# Reading an interface: a minibinder for a CdiI immunity protein

Here is our target, a CdiI immunity protein domain-containing protein from Mycobacteriaceae: MASTYRETINHEELEIVAWGFLRSEFTSQIYSDWPIDRRVDAYLLHYGPTRLLNDGSAYNALIDCIMANIGPALRNEPGSAPEG

And here is the 94-residue minibinder we started from: SEIIEDLISFFASALREKGPETRENLRDIFDYFIGTGDFESAERVIYYLLKEGGRDAAEEVEEILEELIEEDPANREAILELLEMVREWVAENQ

Predicted structure:
């Protein structure tokens, strides 16, 4: 039944998307003039899932998930790597 | 590295846009960098926060560093140097 296959995005999927964004080129300083929402929109358009662009509740949860994982992302980067 | 610098710049932008909910993340970052002795990364975080978030960011950083001095006396001198950097910026950016 087609209506029974509507998937609600869950927290695990949001976390995967959030980490994909945090590892993407859209955190680069070349986008420093872009607000966070514009960067996330570009990420979703380029890498998906694009259904998040049309689901405001899931989109806001994604933003929250991105914000919650900035610290972990910074801690996981090797800041002392000699080959930058 | 470039990846670390990009993430720090993004974090500073996010702090400016989303406000006080990122304070806990900022505090956690300073706890980590100062606690592991990576004062260069702590300085880079401050640099981008001041550049992107201005006086509001400077006031938050100042409060966090003042709390850390009380909680981490082993790193007091390094924290004071970071705090002096912020206070000098505030004095110059009236």
């Amino acid at each position: 039944m087609a209506s029974t296959y509507r998937e609600t995005i869950n927290h695990e999927e949001l976390e995967i998307v959030a980490w994909g964004f945090l590892r993407s080129e859209f955190t680069s300083q070349i986008y420093s003039d872009w607000p966070i929402d514009r960067r996330v929109d570009a990420y979703l358009l380029h890498y998906g899932p694009t259904r998040l662009l049309n689901d405001g509740s899931a989109y806001n949860a994604l933003i929250d998930c991105i914000m919650a994982n900035i610290g972990p992302a910074l801690r996981n980067e090797p800041g002392s790597a000699p080959e930058g | 590295s470039e990846i670390i610098e990009d993430l720090i710049s993004f974090f500073a932008s996010a702090l400016r846009e989303k406000g006080p909910e990122t304070r806990e993340n900022l505090r956690d970052i300073f706890d980590y960098f100062i606690g592991t002795g990576d004062f260069e990364s702590a300085e880079r975080v401050i640099y981008y926060l001041l550049k992107e978030g201005g006086r509001d960011a400077a006031e938050e950083v100042e409060e966090i560093l003042e709390e850390l001095i009380e909680e981490d006396p082993a790193n007091r001198e390094a924290i004071l140097e970071l705090l002096e950097m912020v206070r000098e910026w505030v004095a110059e950016n009236q």

Let's look at the site. The binder's first helix lay across a largely hydrophobic patch that included target F21, I36, I66, M67, I70 and L74, with target Q29 and E77 at the edges. Its second helix reached target M67, G71, L74 and R75.

Every structure and binding effect here came from a prediction, with nothing measured at the bench. Mutations were always in the binder, and each mutant was compared with the parent, meaning the best design up to that point.

## 1. T22Y and Y32F

Seemingly, this mutant's predicted affinity was far higher than the starting design's. In a binder loop, T22 had rested against target M67. Tyrosine kept that contact, and also packed against and hydrogen-bonded to target D64. On helix 2, F32 leaned on target R75 as Y32 had. Elsewhere, binder K18 gained a salt bridge to target D37. Tyrosine's longer reach was a plausible explanation, but the mutations came together, so neither could take the credit. Both were carried forward.

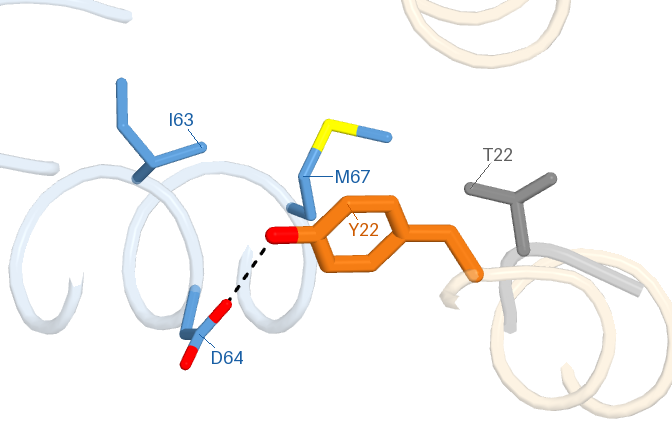
T22Y near target I63, D64 and M67, with the old side chain gray, the new one orange and target residues blue. The close-ups each come from a single predicted structure, whose polar contacts are dashed; the description keeps to bonds found in a majority of the models.

## 2. I3R

With I3R, predicted binding was essentially unaffected. At the start of helix 1, arginine retained isoleucine's contact with target E77 and added hydrogen bonds to target T27 and the backbone of target L22. Perhaps these only repaid the cost of ordering a long, flexible side chain. The parent stayed.

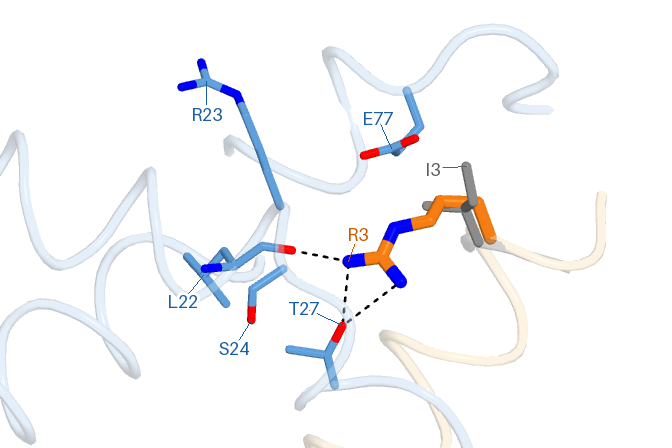
I3R beside target L22, T27 and E77.

## 3. I4L and L7F

Carrying I4L and L7F, the binder was expected to attach far less firmly. On helix 1, I4 had touched target E77, while L7 had nestled among target L22, T27, A73 and L74. The mutant could not be placed reliably on the target. Altered branching or a bulkier ring may have spoiled the fit, and both mutations were dropped.

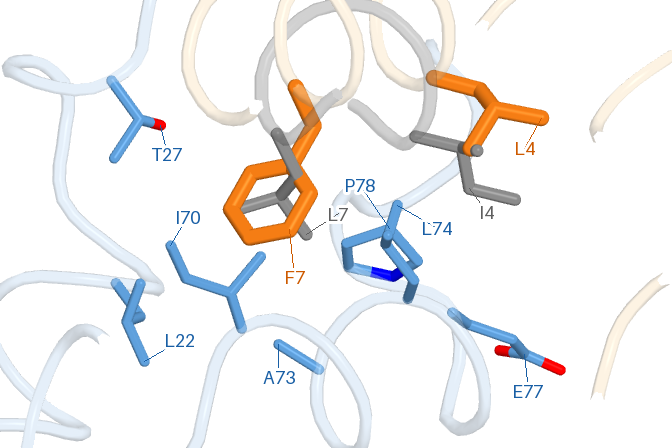
L7F and I4L with target L22, T27, A73, L74 and E77.

## 4. F10W and E17L

Set against the parent, this mutant was a far weaker binder in the model. F10 had occupied the heart of the site, among target F21, T27, I36, R39, I66 and I70. Further along helix 1, E17 had lain against target P35 and I36, hydrogen-bonding to the latter's backbone. No trustworthy arrangement emerged for the mutant. Tryptophan may have been too large, and leucine's side chain cannot hydrogen-bond. Neither was kept.

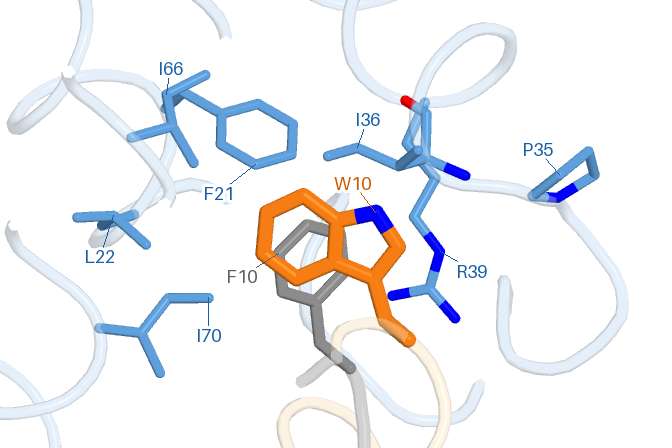
F10W among target F21, I36, R39, I66 and I70.

## 5. D38N

The D38N mutant's computed affinity was higher than the parent's. In the loop after helix 2, aspartate had made no lasting contact, whereas asparagine hydrogen-bonded to the backbone of target S80. An amide can donate a hydrogen bond where a carboxylate cannot, which probably suited this loop. Binder I4 also gained packing against target L74 and S80. This became the parent.

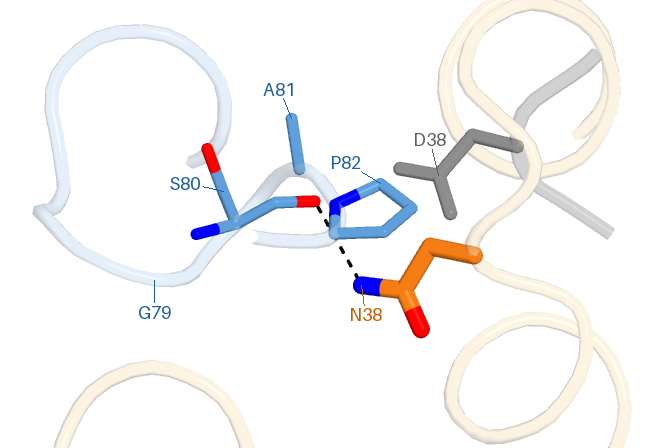
D38N alongside target G79, S80, A81 and P82.

## 6. E17K and D28H

With E17K and D28H, predicted binding suffered badly, and the model found no dependable placement. E17 had held the backbone of target I36, while D28, on helix 2, had no steady partner. Losing the glutamate was a reasonable suspect, since both mutants that replaced it fared poorly, but each carried a second change. The parent stood.

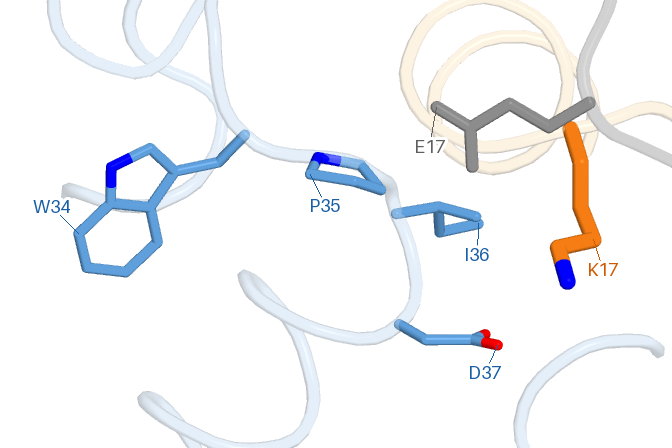
E17K, overlaid on the parent's pose, with target W34, P35, I36 and D37.

## 7. K18Y

Carrying K18Y, the binder was predicted to hold on less firmly. This helix 1 residue traded its salt bridge with target D37 for packing against target I36 and I63. Apparently the charge pair was worth more than the added hydrophobic contact, and lysine stayed.

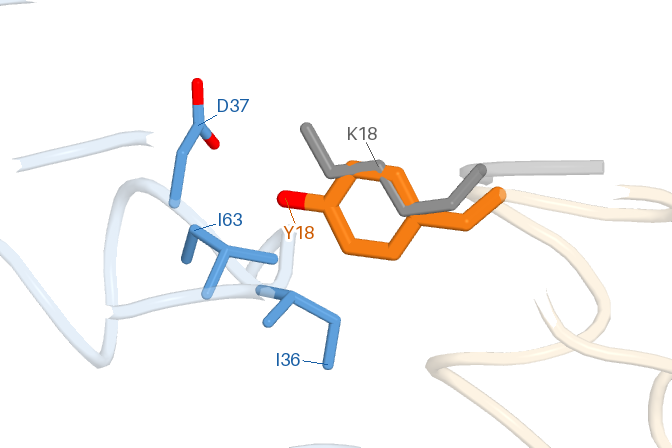
K18Y near target I36, D37 and I63.

## 8. I3L

The I3L mutant was modelled as a weaker binder than the parent. Leucine sat against target E77 just as isoleucine had, and binder I4 even picked up target G79. The contacts did not explain the loss. Isoleucine was retained.

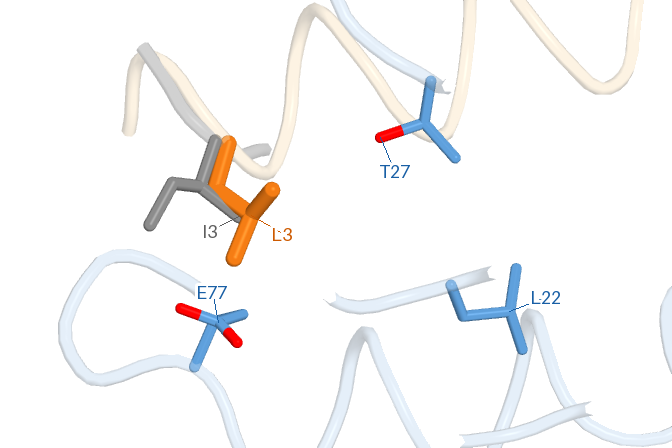
I3L with target L22, T27 and E77.

## 9. L15F

With L15F, predicted affinity appeared far higher than the parent's. Curiously, leucine had packed against target M67 from helix 1, and phenylalanine only grazed it. Meanwhile, binder D28 gained a salt bridge to target R75. The ring may have acted indirectly, adjusting how the binder's helices sat together, though the contacts could not establish that. This became the parent.

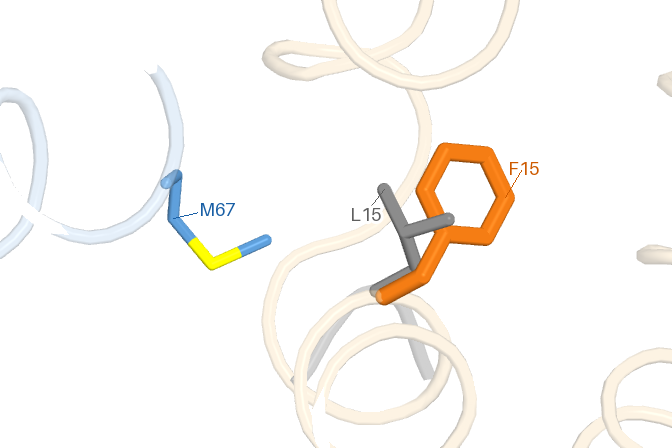
L15F next to target M67.

## 10. F33L

As for F33L, computed binding suffered heavily. The smaller helix 2 residue still met target L74, but binder I4 lost its contact there. Binder D6 also lost its hydrogen bond to target Q29, and binder D28 its bridge to target R75. The ring may therefore have supported the wider interface, and it stayed.

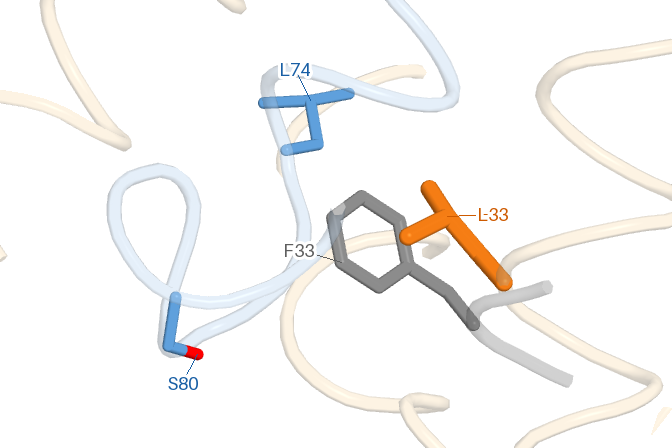
F33L near target L74 and S80.

## 11. F11I and N25E

With these two mutations, the binder was expected to grip far less firmly. On helix 1, F11 had spanned target M67 and I70, but isoleucine reached only I70. On helix 2, E25 kept asparagine's contact with target M67 and added target A68. Binder Y48 also lost its hydrogen bond to target Q29. Reduced hydrophobic cover or a charge beside nonpolar residues could have been responsible. Both were discarded.

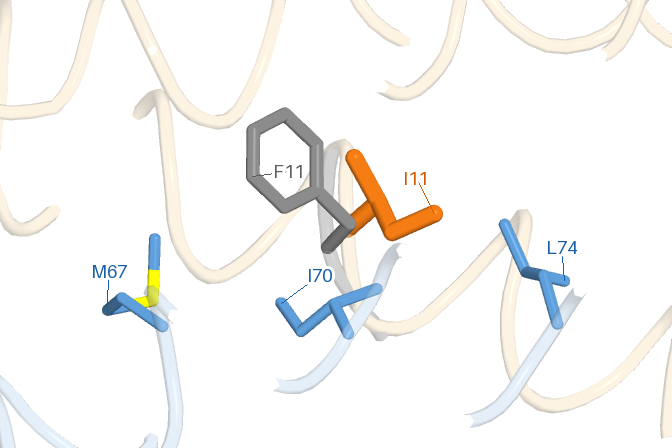
F11I against target M67, I70 and L74.

## 12. I4L and K18Y

Beside the parent, this mutant was a far weaker predicted binder. L4 kept target E77 and S80 but lost target L74, and Y18 again exchanged the bridge to target D37 for packing on target I36 and I63. Binder F11 and N25 both slipped off target M67. K18Y had already hurt alone, though leucine's share was unclear from this pair. The parent remained.

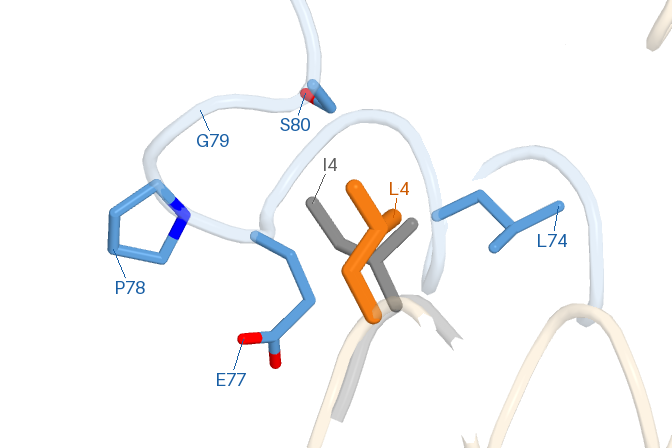
I4L with target L74, E77 and S80.

## 13. D6A and I29V

This mutant's modelled affinity fell far below the parent's. On helix 1, D6 had packed against target S28 and hydrogen-bonded to target Q29, whereas alanine merely brushed that stretch. On helix 2, V29 still touched target L74, as I29 had, but binder I4 no longer did. Either shortening could have loosened the fit, and neither was kept.

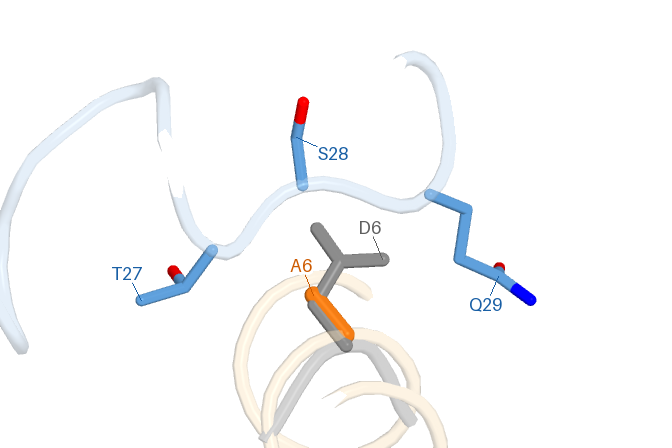
D6A beside target T27, S28 and Q29.

## 14. I3R

When I3R was made in the current parent, predicted binding suffered. Arginine formed the same hydrogen bonds as before, to target T27 and the L22 backbone, but the bridge from binder D28 to target R75 disappeared. That distant loss may explain why a previously neutral mutation now carried a cost. Isoleucine stayed.

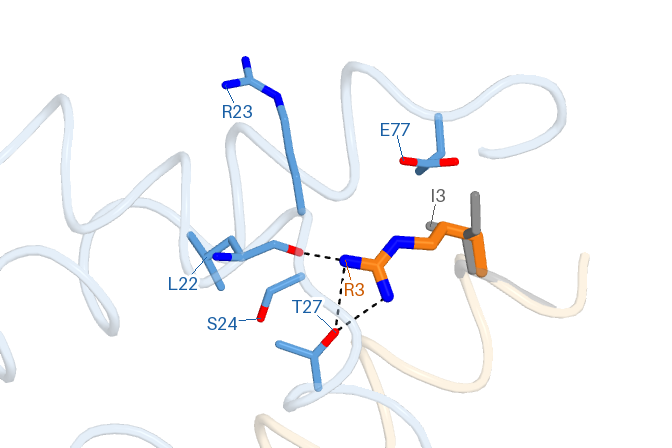
I3R near target L22, T27 and E77.

## 15. I4L

Carrying I4L alone, the binder was predicted to attach far less firmly. Leucine again missed target L74 while keeping target E77 and S80. Further away, binder F11 left target M67, and binder K18 lost target D37. New backbone hydrogen bonds elsewhere did not compensate. Isoleucine's branching probably helped seat the whole helix, and this swap could account for much of the damage in the earlier pairs containing it. It was dropped.

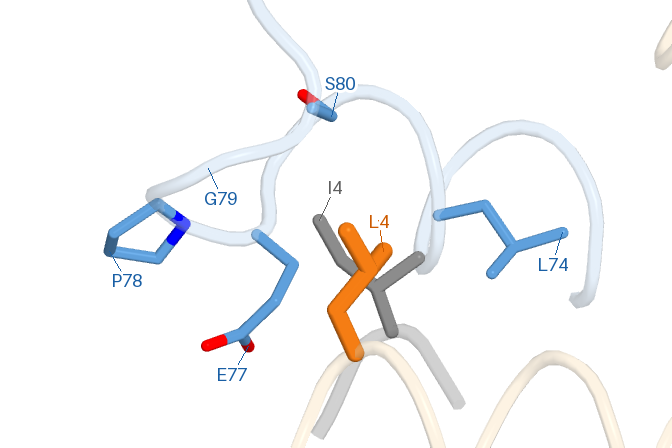
I4L among target L74, E77, G79 and S80.

## 16. Y48H

The Y48H mutant was computed to bind about as well as the parent. From helix 3, tyrosine had hydrogen-bonded to target Q29, which histidine scarcely reached. That bond seemed dispensable, but with no gain, the parent stayed.

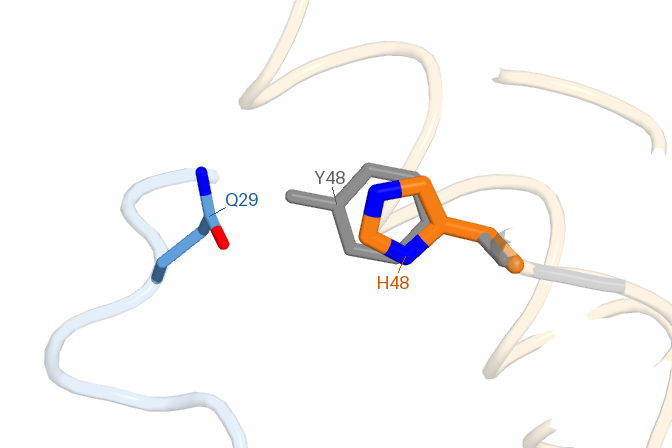
Y48H near target Q29.

## 17. L7F and S13A

Here, predicted affinity came out far lower than the parent's. F7 added target L22, T27 and E77 to leucine's contacts with target A73 and L74. Also on helix 1, alanine lost serine's faint touch on target R39. Binder N25 left target M67, and binder D28 left target R75. The larger ring may have levered helix 2 away, although L7F was never tested alone. Both mutations were dropped.

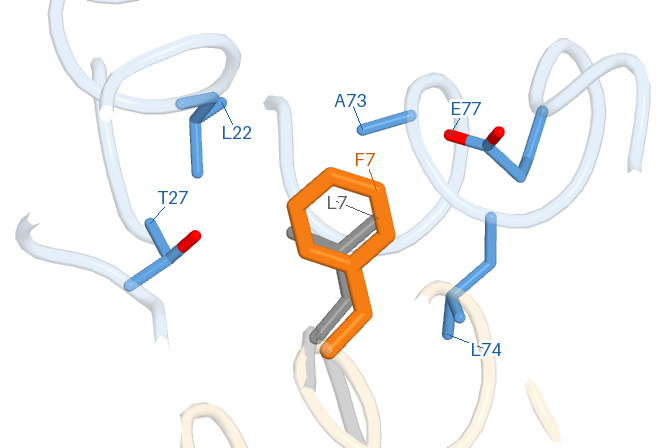
L7F among target L22, T27, A73, L74 and E77.

## What this target wants

The best design was mutant 9, carrying L15F, T22Y, Y32F and D38N. It had a confidently modelled interface and was predicted to bind far better than the starting design.

Here is its sequence: SEIIEDLISFFASAFREKGPEYRENLRDIFDFFIGTGNFESAERVIYYLLKEGGRDAAEEVEEILEELIEEDPANREAILELLEMVREWVAENQ

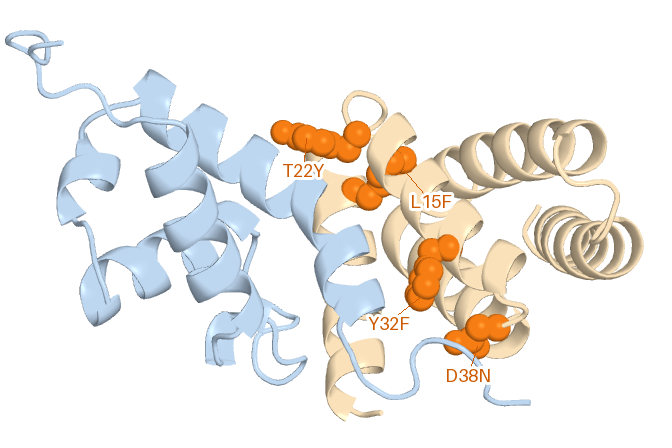
The final complex, with the target pale blue, the binder pale orange and side chains that differ from the start as orange spheres.

So what did the predictions favor? First, a closely fitted hydrophobic face. Binder F10 sat in the central pocket, F11 covered target M67 and I70, and I4, L7, I29 and F33 gathered around target L74. Isoleucine at 4 and phenylalanine at 33 had the clearest support from single mutations, along with phenylalanine at 15, whose benefit looked indirect.

Second, they favored complementary polar partners around that face: lysine at 18 for target D37 and asparagine at 38 for the target S80 backbone. The best design also paired binder D6 with target Q29, E17 with the target I36 backbone, Y22 with target D64 and D28 with target R75, though none was tested in isolation. Position 48 tolerated histidine.

Finally, the predictions argued against leucine at 3, 4 or 33, against trading lysine 18 for tyrosine and, less certainly, against larger side chains at 7 or 10. Extra contacts at one position often came with losses elsewhere, so judge each mutation by the whole interface.